# Edits to a minibinder against a fluoroquinolone export ATP-binding protein

The starting design was a 92-residue minibinder with three helices and one strand, modelled with that strand paired to strands of its target. The target was the fluoroquinolones export ATP-binding protein from Bacillota, and the sequence used may represent a single domain.

Target sequence: MLEHAGIIIEEPGYIRSLSGYRNLEYLYRITHKKDPAAIHSIMLKVGLDPQSRKKVCHYSLGMRQRLAIAQATMENQAILILDEPMNGLDKDGVAEMRKFFLEQKGMGKLILLASHNKDDIELLCDEVYEMDHGMLQKVTGD

Starting design: RERRRERRERRRERRRARRAVQRQARRVMGDDSVPFDIGVLGLVRSRDPEAVQRELREAVRAVERLRRRGGVSRSFARRLLALLLAAIAALA

A model of the two together, with the target as the first chain:
Amino acid sequence: MLEHAGIIIEEPGYIRSLSGYRNLEYLYRITHKKDPAAIHSIMLKVGLDPQSRKKVCHYSLGMRQRLAIAQATMENQAILILDEPMNGLDKDGVAEMRKFFLEQKGMGKLILLASHNKDDIELLCDEVYEMDHGMLQKVTGD
Amino acid sequence: RERRRERRERRRERRRARRAVQRQARRVMGDDSVPFDIGVLGLVRSRDPEAVQRELREAVRAVERLRRRGGVSRSFARRLLALLLAAIAALA
């Protein structure tokens, strides 16, 4: 559907009995040839062990959120649409993902971040908009 | 003379595109939407913003078709459409 956009809006419907790696491999293979290196790389970047046999049904909320971030970015999409991507992460996890998203920005990607957390908005975003009743209004002058 | 004309035409087209996107956002969101903040990273650095806009508009159409057919929840579709429309407006 969205070939050039990675999306986090709601938690993806993972296969609970498979590892994180196998879930990502399954989704990746829908549109791409086998590429274990791409999946290994993205899992390490989001702080997940690509060789772990742990089933997704045993993942903490933070581990599932990291898996969602990996899923949204693993196809090297030029556009990322991220709705509350920090939910479920502790303080250290938030800091790690802020760094990860800044790295994605440095690669030339367009990133849209919806968040109720003002700190994430202020720390990460170049431009901030408010959507209210279908009206988009720029909030910061940067 | 042709540079002035081309610049005026581009400005007018951008304003029309932005207004059209805002009208569409109002239709999708309705009057009961909750305000939220949208942050944008890397917008200025996009290498081909016109190709990005085309992809985003196609995405809007695809999500609207899914919403009409009941293939996704209403909240998911509304939220995704709001984010997509914001991106289109920001690039205009």
């Amino acid at each position: 559907m969205l070939e050039h956009a990675g999306i986090i809006i709601e938690e993806p419907g993972y296969i609970r009995s498979l590892s994180g790696y196998r879930n990502l491999e399954y989704l990746y293979r829908i549109t791409h040839k086998k590429d274990p290196a791409a999946i290994h790389s993205i899992m390490l970047k989001v702080g997940l062990d690509p060789q772990s046999r742990k089933k997704v049904c045993h993942y903490s909320l933070g581990m599932r959120q990291r898996l969602a971030i990996a899923q949204a970015t693993m196809e090297n999409q030029a556009i990322l649409i991220l709705d509350e991507p920090m939910n479920g992460l502790d303080k250290d996890g938030v800091a790690e993902m802020r760094k990860f998203f800044l790295e994605q920005k440095g690669m030339g990607k367009l990133i849209l971040l919806a968040s109720h957390n003002k700190d994430d908005i202020e720390l990460l975003c170049d431009e901030v908009y408010e959507m209210d009743h279908g009206m988009l209004q720029k909030v910061t002058g940067d | 003379r042709e540079r002035r004309r081309e610049r005026r035409e581009r400005r007018r087209e951008r304003r029309r595109a932005r207004r059209a996107v805002q009208r569409q956002a109002r239709r999708v969101m309705g009057d009961d939407s909750v305000p939220f903040d949208i942050g944008v990273l890397g917008l200025v650095r996009s290498r081909d913003p016109e190709a990005v806009q085309r992809e985003l508009r196609e995405a809007v159409r695809a999500v609207e078709r899914l919403r009409r057919r009941g293939g996704v929840s209403r909240s998911f579709a509304r939220r995704l459409l709001a984010l997509l429309l914001a991106a289109i407006a920001a690039l205009a």

The binder's strand, I38 to L41, formed backbone hydrogen bonds with target I111 and L113 on one side and D126, E127 and Y129 on the other. The preceding loop followed target M131 to H133, and helix 1 rested against target G134 and M135. Helix 2 met the target's N-terminus, while helix 3 covered a hydrophobic surface that included target I9, I81, L112 and Y129. All structures were generated computationally and all effects on binding were predicted from them, so nothing was measured.

Every edit was made in the binder, and each design was compared with its template, the best design up to that point.

(1) L41A/F76Y raised predicted affinity greatly and became the template. On the strand, A41 kept the backbone bond to target I111 but exchanged leucine's packing against I111, L124 and C125 for contact with K105. In helix 3, Y76 lay against target I9 and E10, as phenylalanine had. Its hydroxyl may suit that partly polar site, but the contacts did not explain so large a gain, and neither edit was tested alone.

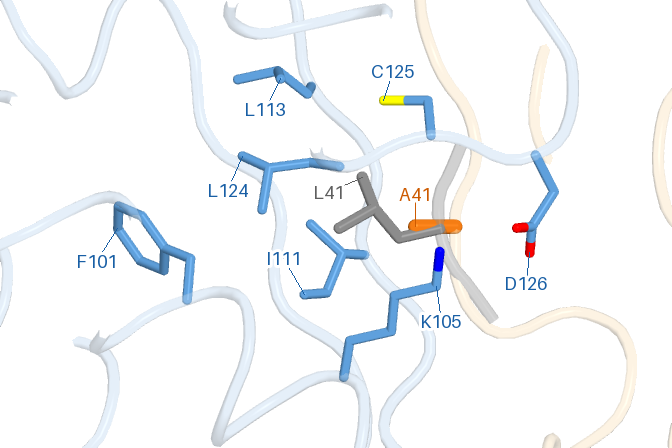
L41A near target K105, I111, L124 and C125, with the old side chain in gray, the new one in orange and target residues in blue. Dashes in these pictures mark polar contacts in a single prediction; only those that persist from model to model count as bonds in the text.

(2) G39I/R47D/Y76F ranked far lower than the template. I39 retained the strand's bond to target L113 and added a side chain against I121, C125 and V128, while neighboring binder V40 lost its backbone bond to target D126. The added bulk may have disturbed strand pairing. Loop position 47 had no stable target contact before or after, and F76 still met target I9 and E10.

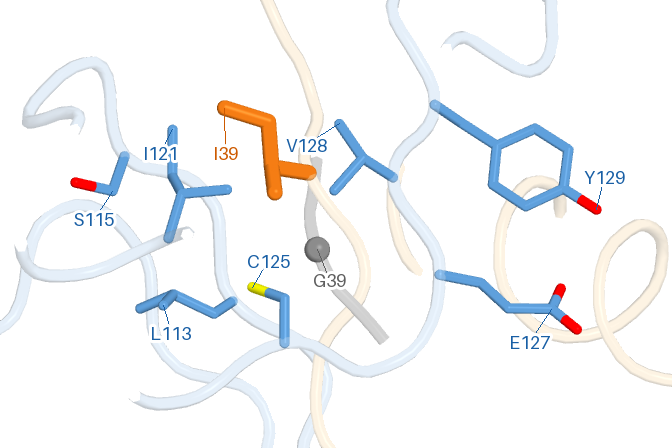
G39I beside target L113, I121, C125 and V128.

(3) With F36N/L56P, predicted affinity decreased sharply. No reliable binding arrangement emerged, so the new contacts were unknown. In the template, loop residue F36 had both packed against target M131 and bonded to its backbone, whereas L56 had no persistent contact. Asparagine offers much less hydrophobic surface, and proline may have broken helix 2; either could have contributed.

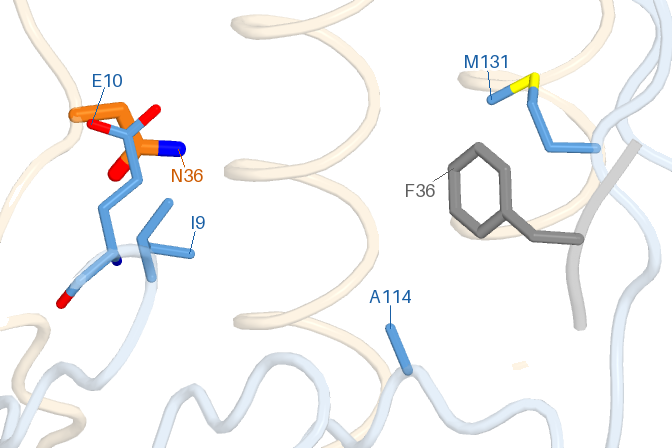
F36N, with the variant superposed on the template's pose, near target I9, E10, A114 and M131.

(4) D32E/F36W/D37P came out ahead in the prediction, and all three loop edits were carried forward. E32 formed backbone bonds with target H133 and G134, where aspartate had made no lasting contact. W36 lay against target A114 instead of M131, and binder V34 took over the backbone bond to M131. P37 kept the bond to target S115, giving up a salt bridge with K118 and contact with V128 but removing a negative charge near E130. Reduced repulsion and a better-seated loop were both plausible causes.

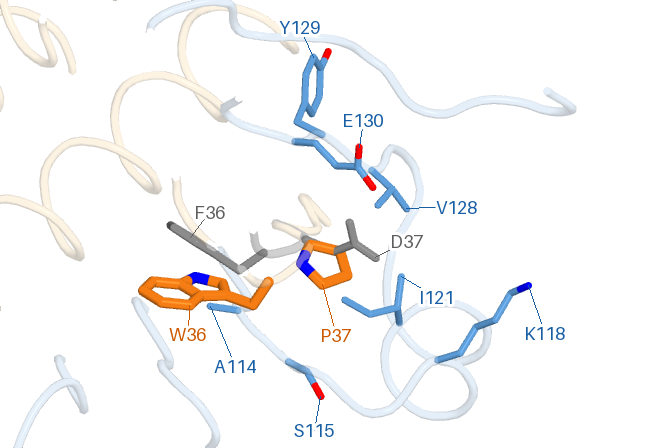
D37P and F36W with target A114, S115, K118 and E130.

(5) Predicted affinity was lower for L43A/A89L. Just past the strand, L43 had packed against target E127 and made a backbone hydrogen bond to D126, whereas alanine only grazed G108 and K109. In helix 3, position 89 shifted from target Y129 to L136, and binder A86 also lost contact with Y129. Both edits may have loosened the hold on the same target strand.

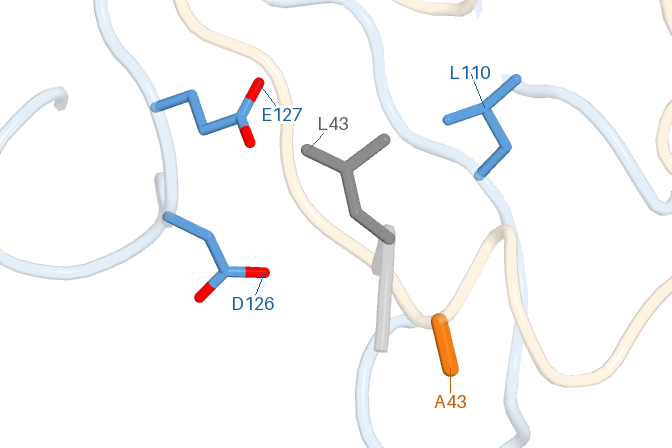
L43A near target L110, D126 and E127.

(6) A59I/S73H/A90I fell far behind in the prediction. In helix 2, I59 reached target I81 in place of M1 and L2. Loop residue H73 lost serine's hydrogen bond to target E10, and I90 in helix 3 stayed against target Y129 without its backbone hydrogen bond. Branched side chains at two alanine sites may have displaced the helices, although the lost bond to E10 could also have mattered.

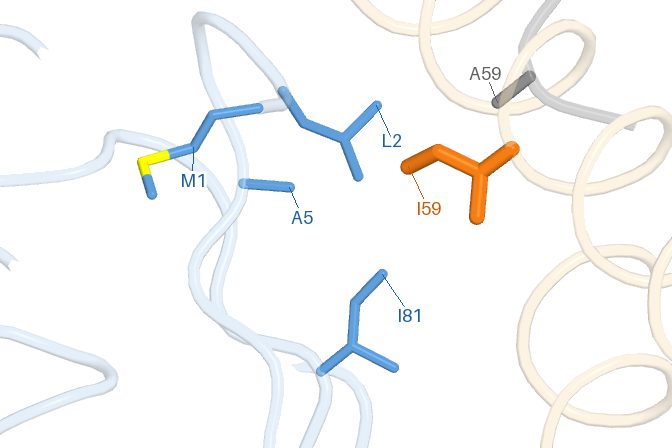
A59I among target M1, L2, A5 and I81.

(7) G30D/V40H lowered predicted affinity greatly. Strand residue V40 had rested against target L112 and Y129; histidine kept the backbone bonds but contacted L110 instead. Its polar ring was probably a poor substitute at this hydrophobic site. In the loop, D30 lost glycine's faint contact with target H133 and G134, and binder E32 and V34 lost their backbone bonds to the target, which offered a second explanation.

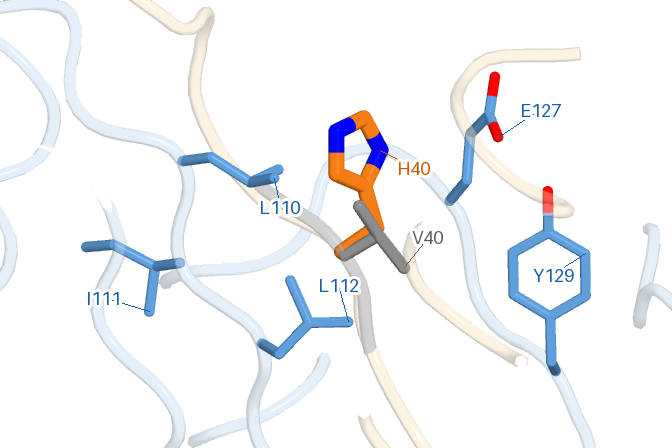
V40H beside target L110, L112, E127 and Y129.

(8) The V40W/A87V design ranked far lower. It could not be placed reliably on the target, leaving only the old contacts to interpret. V40 in the strand and A87 in helix 3 had both touched target L112, so enlarging them together may have overfilled a shared space.

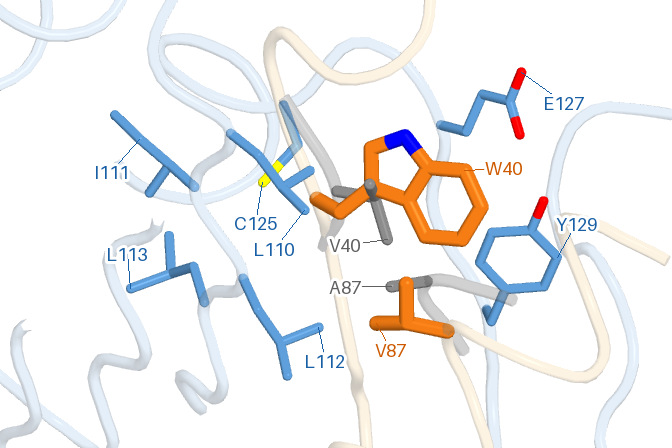
V40W and A87V with target L110, L112 and Y129.

(9) For P37V/G39I, predicted affinity was much lower. V37 and I39 preserved the backbone bonds to target S115 and L113, respectively, and I39 added packing against target L113, D120, I121 and C125. However, binder E32 and S33 lost hydrogen bonds to the target. G39I had now appeared in two large losses with different partners, suggesting that the site favored glycine, though the edit was never isolated.

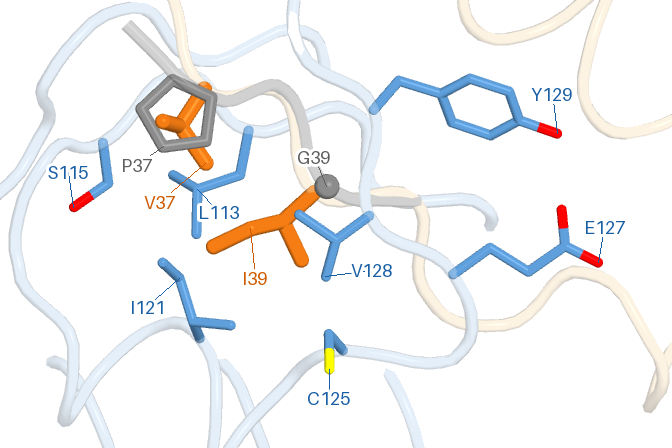
G39I and P37V near target L113, S115, I121 and C125.

(10) P37D/Y76F, which restored two starting residues, decreased predicted affinity. D37 kept the bond to target S115 but again put a negative charge near E130, and binder S33 lost its bonds to target D132 and H133. F76 remained against target I9 and E10 and gained a backbone hydrogen bond to E10. Renewed repulsion, removal of the tyrosine hydroxyl, or both could have been responsible.

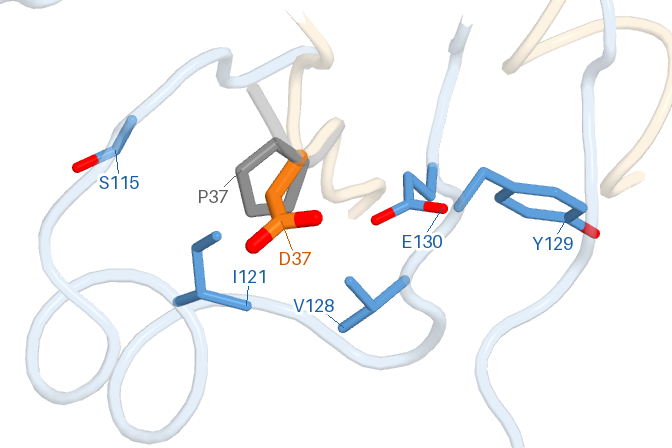
P37D beside target S115, V128 and E130.

(11) E32Y/E55Y left predicted affinity essentially unchanged, and the template was retained. Y32 made the same bonds to target H133 and G134 as glutamate, consistent with a position that acted through its backbone. In helix 2, Y55 left target M1 to contact E3 and I79 and bond to the E3 backbone. Binder L56 and A59 also lost contact with M1, so gains and losses may have cancelled.

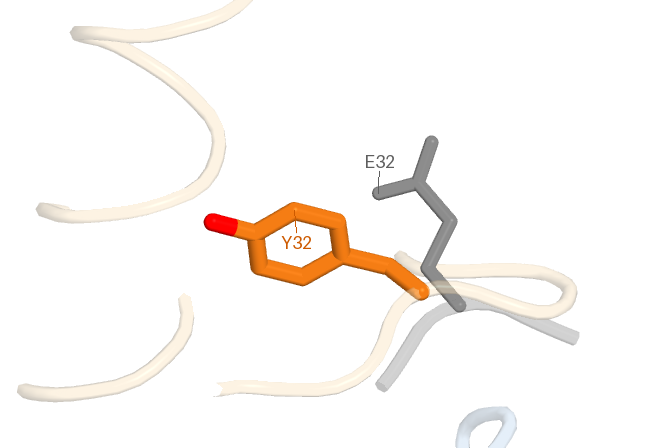
E32Y, with no target residue near enough to be drawn.

(12) Predicted affinity increased with W36V/A41M, which became the template. Loop residue V36 touched target A114, S115 and H116, where tryptophan had packed only against A114. M41 kept the strand's bond to target I111 and extended alanine's packing against K105 to F101, I111, L124 and C125. Flexible methionine may have fitted this largely hydrophobic pocket well. Size alone was an unlikely explanation, since leucine had been replaced by alanine in an earlier gain, and W36V may have shared the credit.

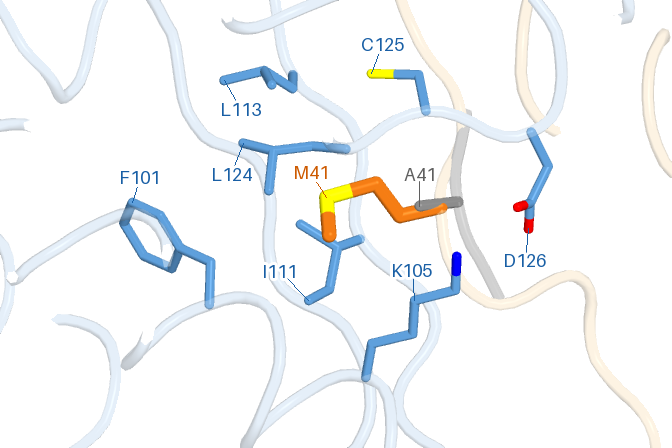
A41M among target F101, K105, I111, L124 and C125.

(13) R45D/A86W/A87V came out far behind in the prediction. In helix 3, A86 had faced target Y129, but tryptophan lay against M131 and G134 to L136, while V87 still touched target L112. Binder Q22 lost its contacts with target M135 and L136, suggesting that the large ring intruded on a surface used by helix 1. Loop position 45 had no stable target contact in either form.

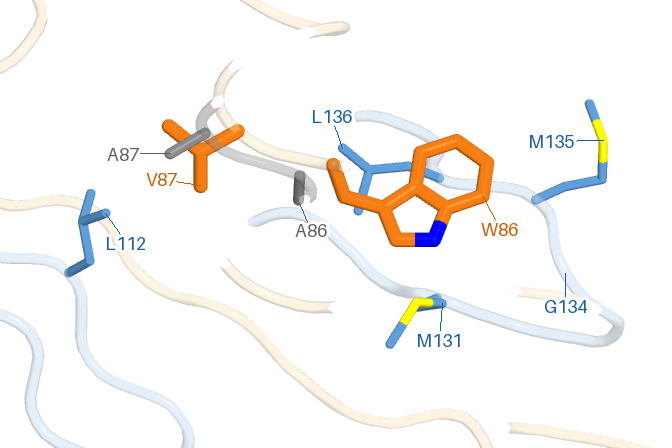
A86W and A87V, with the template superposed on the new pose, near target L112, M131, M135 and L136.

(14) P37Q/I38L/L80A caused a large drop in predicted affinity. Q37 lost proline's bond to target S115 and its packing against I121, leaving only glancing contacts. Strand residue L38 kept its bond to target Y129 and added contact with L112. In helix 3, L80 had covered target I9 and I81, whereas alanine scarcely reached I9. The losses at positions 37 and 80 were the likelier causes.

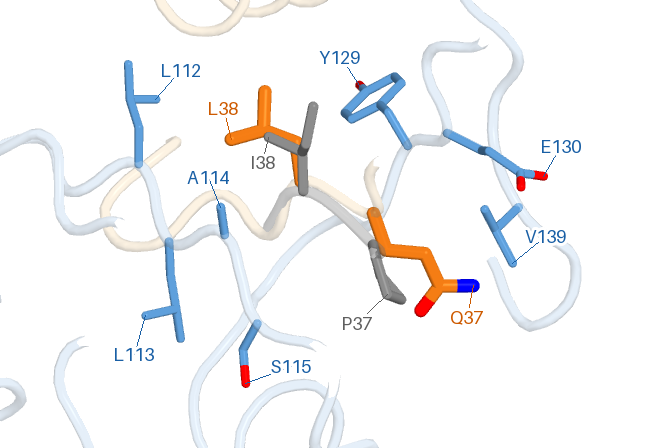
P37Q and I38L with target L112, S115, Y129 and E130.

(15) S33D/L56F ranked much lower. Loop residue S33 had formed a hydrogen bond with target D132; aspartate still bonded to H133 but set a negative charge beside D132, probably causing repulsion. In helix 2, F56 replaced a marginal contact with target M1 by packing against L2, I79 and L110. Whether this added bulk helped or hurt could not be separated.

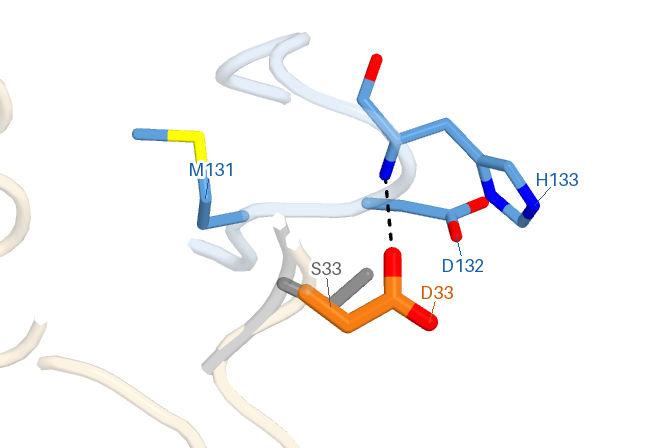
S33D beside target M131, D132 and H133.

(16) M29F/S33T had lower predicted affinity than the template. F29 in helix 1 met target M131 as methionine had, and T33 kept serine's hydrogen bonds while adding packing against target D132. These contacts did not explain the decline. Farther along the loop, V36 and P37 lost contact with target H116 and I121, respectively, perhaps reflecting a shift to accommodate the larger residues.

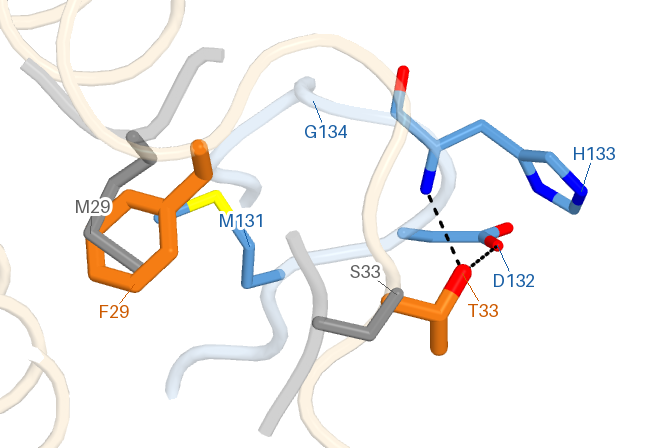
S33T and M29F near target M131, D132, H133 and G134.

(17) E55D/L80F came out behind in the prediction. The shorter D55 in helix 2 lost contact with target M1 and only brushed L2. In helix 3, F80 kept leucine's contacts with target I9 and I81 and also reached I7. The rigid ring may have fitted less well despite its reach, or the loss at position 55 may have outweighed any benefit.

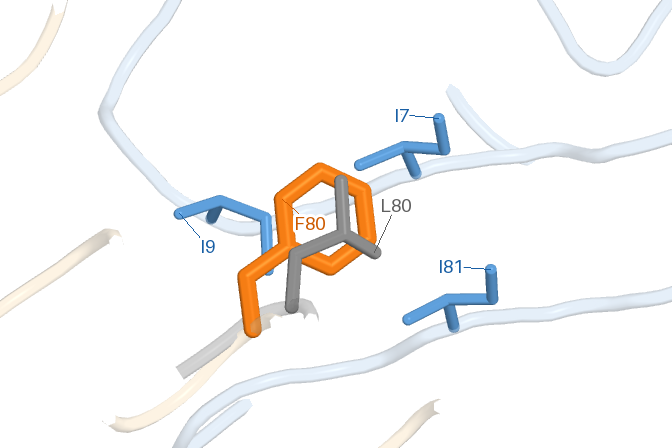
L80F with target I7, I9 and I81.

(18) With R79K/L84K, both in helix 3, predicted affinity decreased. K79 preserved the salt bridge to target D83 but packed against that residue instead of I9. L84 had lightly touched target M1, I81 and L112, whereas lysine lay against L2 and I81. Placing a charge among these hydrophobic side chains was probably costly.

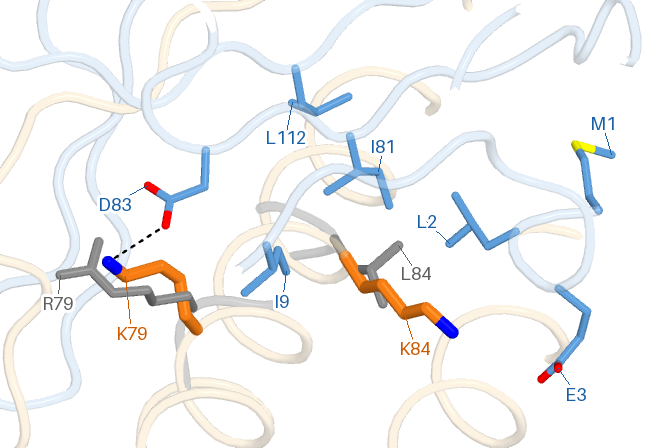
R79K and L84K near target L2, I9, I81 and D83.

Design 12 was the best overall, with far higher predicted affinity than the starting design and a confidently modelled interface. Relative to the start, it carried D32E/F36V/D37P/L41M/F76Y.

Final design: RERRRERRERRRERRRARRAVQRQARRVMGDESVPVPIGVMGLVRSRDPEAVQRELREAVRAVERLRRRGGVSRSYARRLLALLLAAIAALA

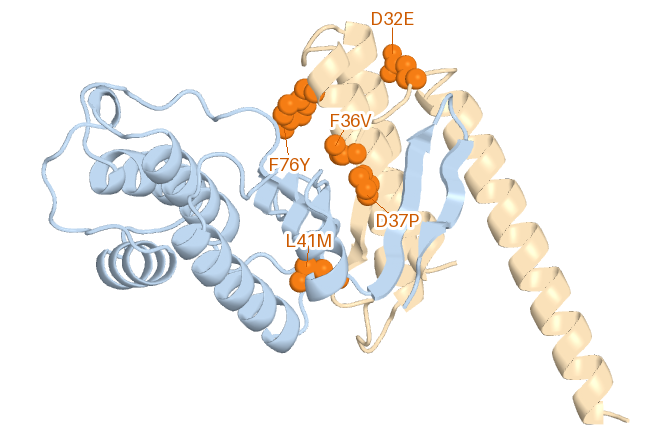
The final complex, with the target in pale blue, the binder in pale orange and side chains that differ from the start as orange spheres.

Because edits were always combined, the preferences at single positions remained inferences. The predictions favored a binder strand at positions 38 to 41, bonded through its backbone to target strands on both sides. They favored glycine at 39, a compact hydrophobic valine at 40 against target L112 and Y129, and flexible methionine at 41 reaching toward target F101 and L124. In the preceding loop, they favored backbone bonding at 32, serine at 33 to bond with target D132, valine at 36 and proline at 37.

Along helix 3, the predictions favored tyrosine at 76 beside target I9 and E10, arginine at 79 paired with target D83, and leucines at 80 and 83 over the hydrophobic surface around target I81. Small alanines were preferred at 86, 87, 89 and 90, facing target L112 and Y129. The changes to avoid, according to the predictions, were added bulk at those alanines or at 39 and 40, negative charge beside target E130 or D132, lysine beside target I81, proline within helix 2, and shortening of the binder's L43 or L80.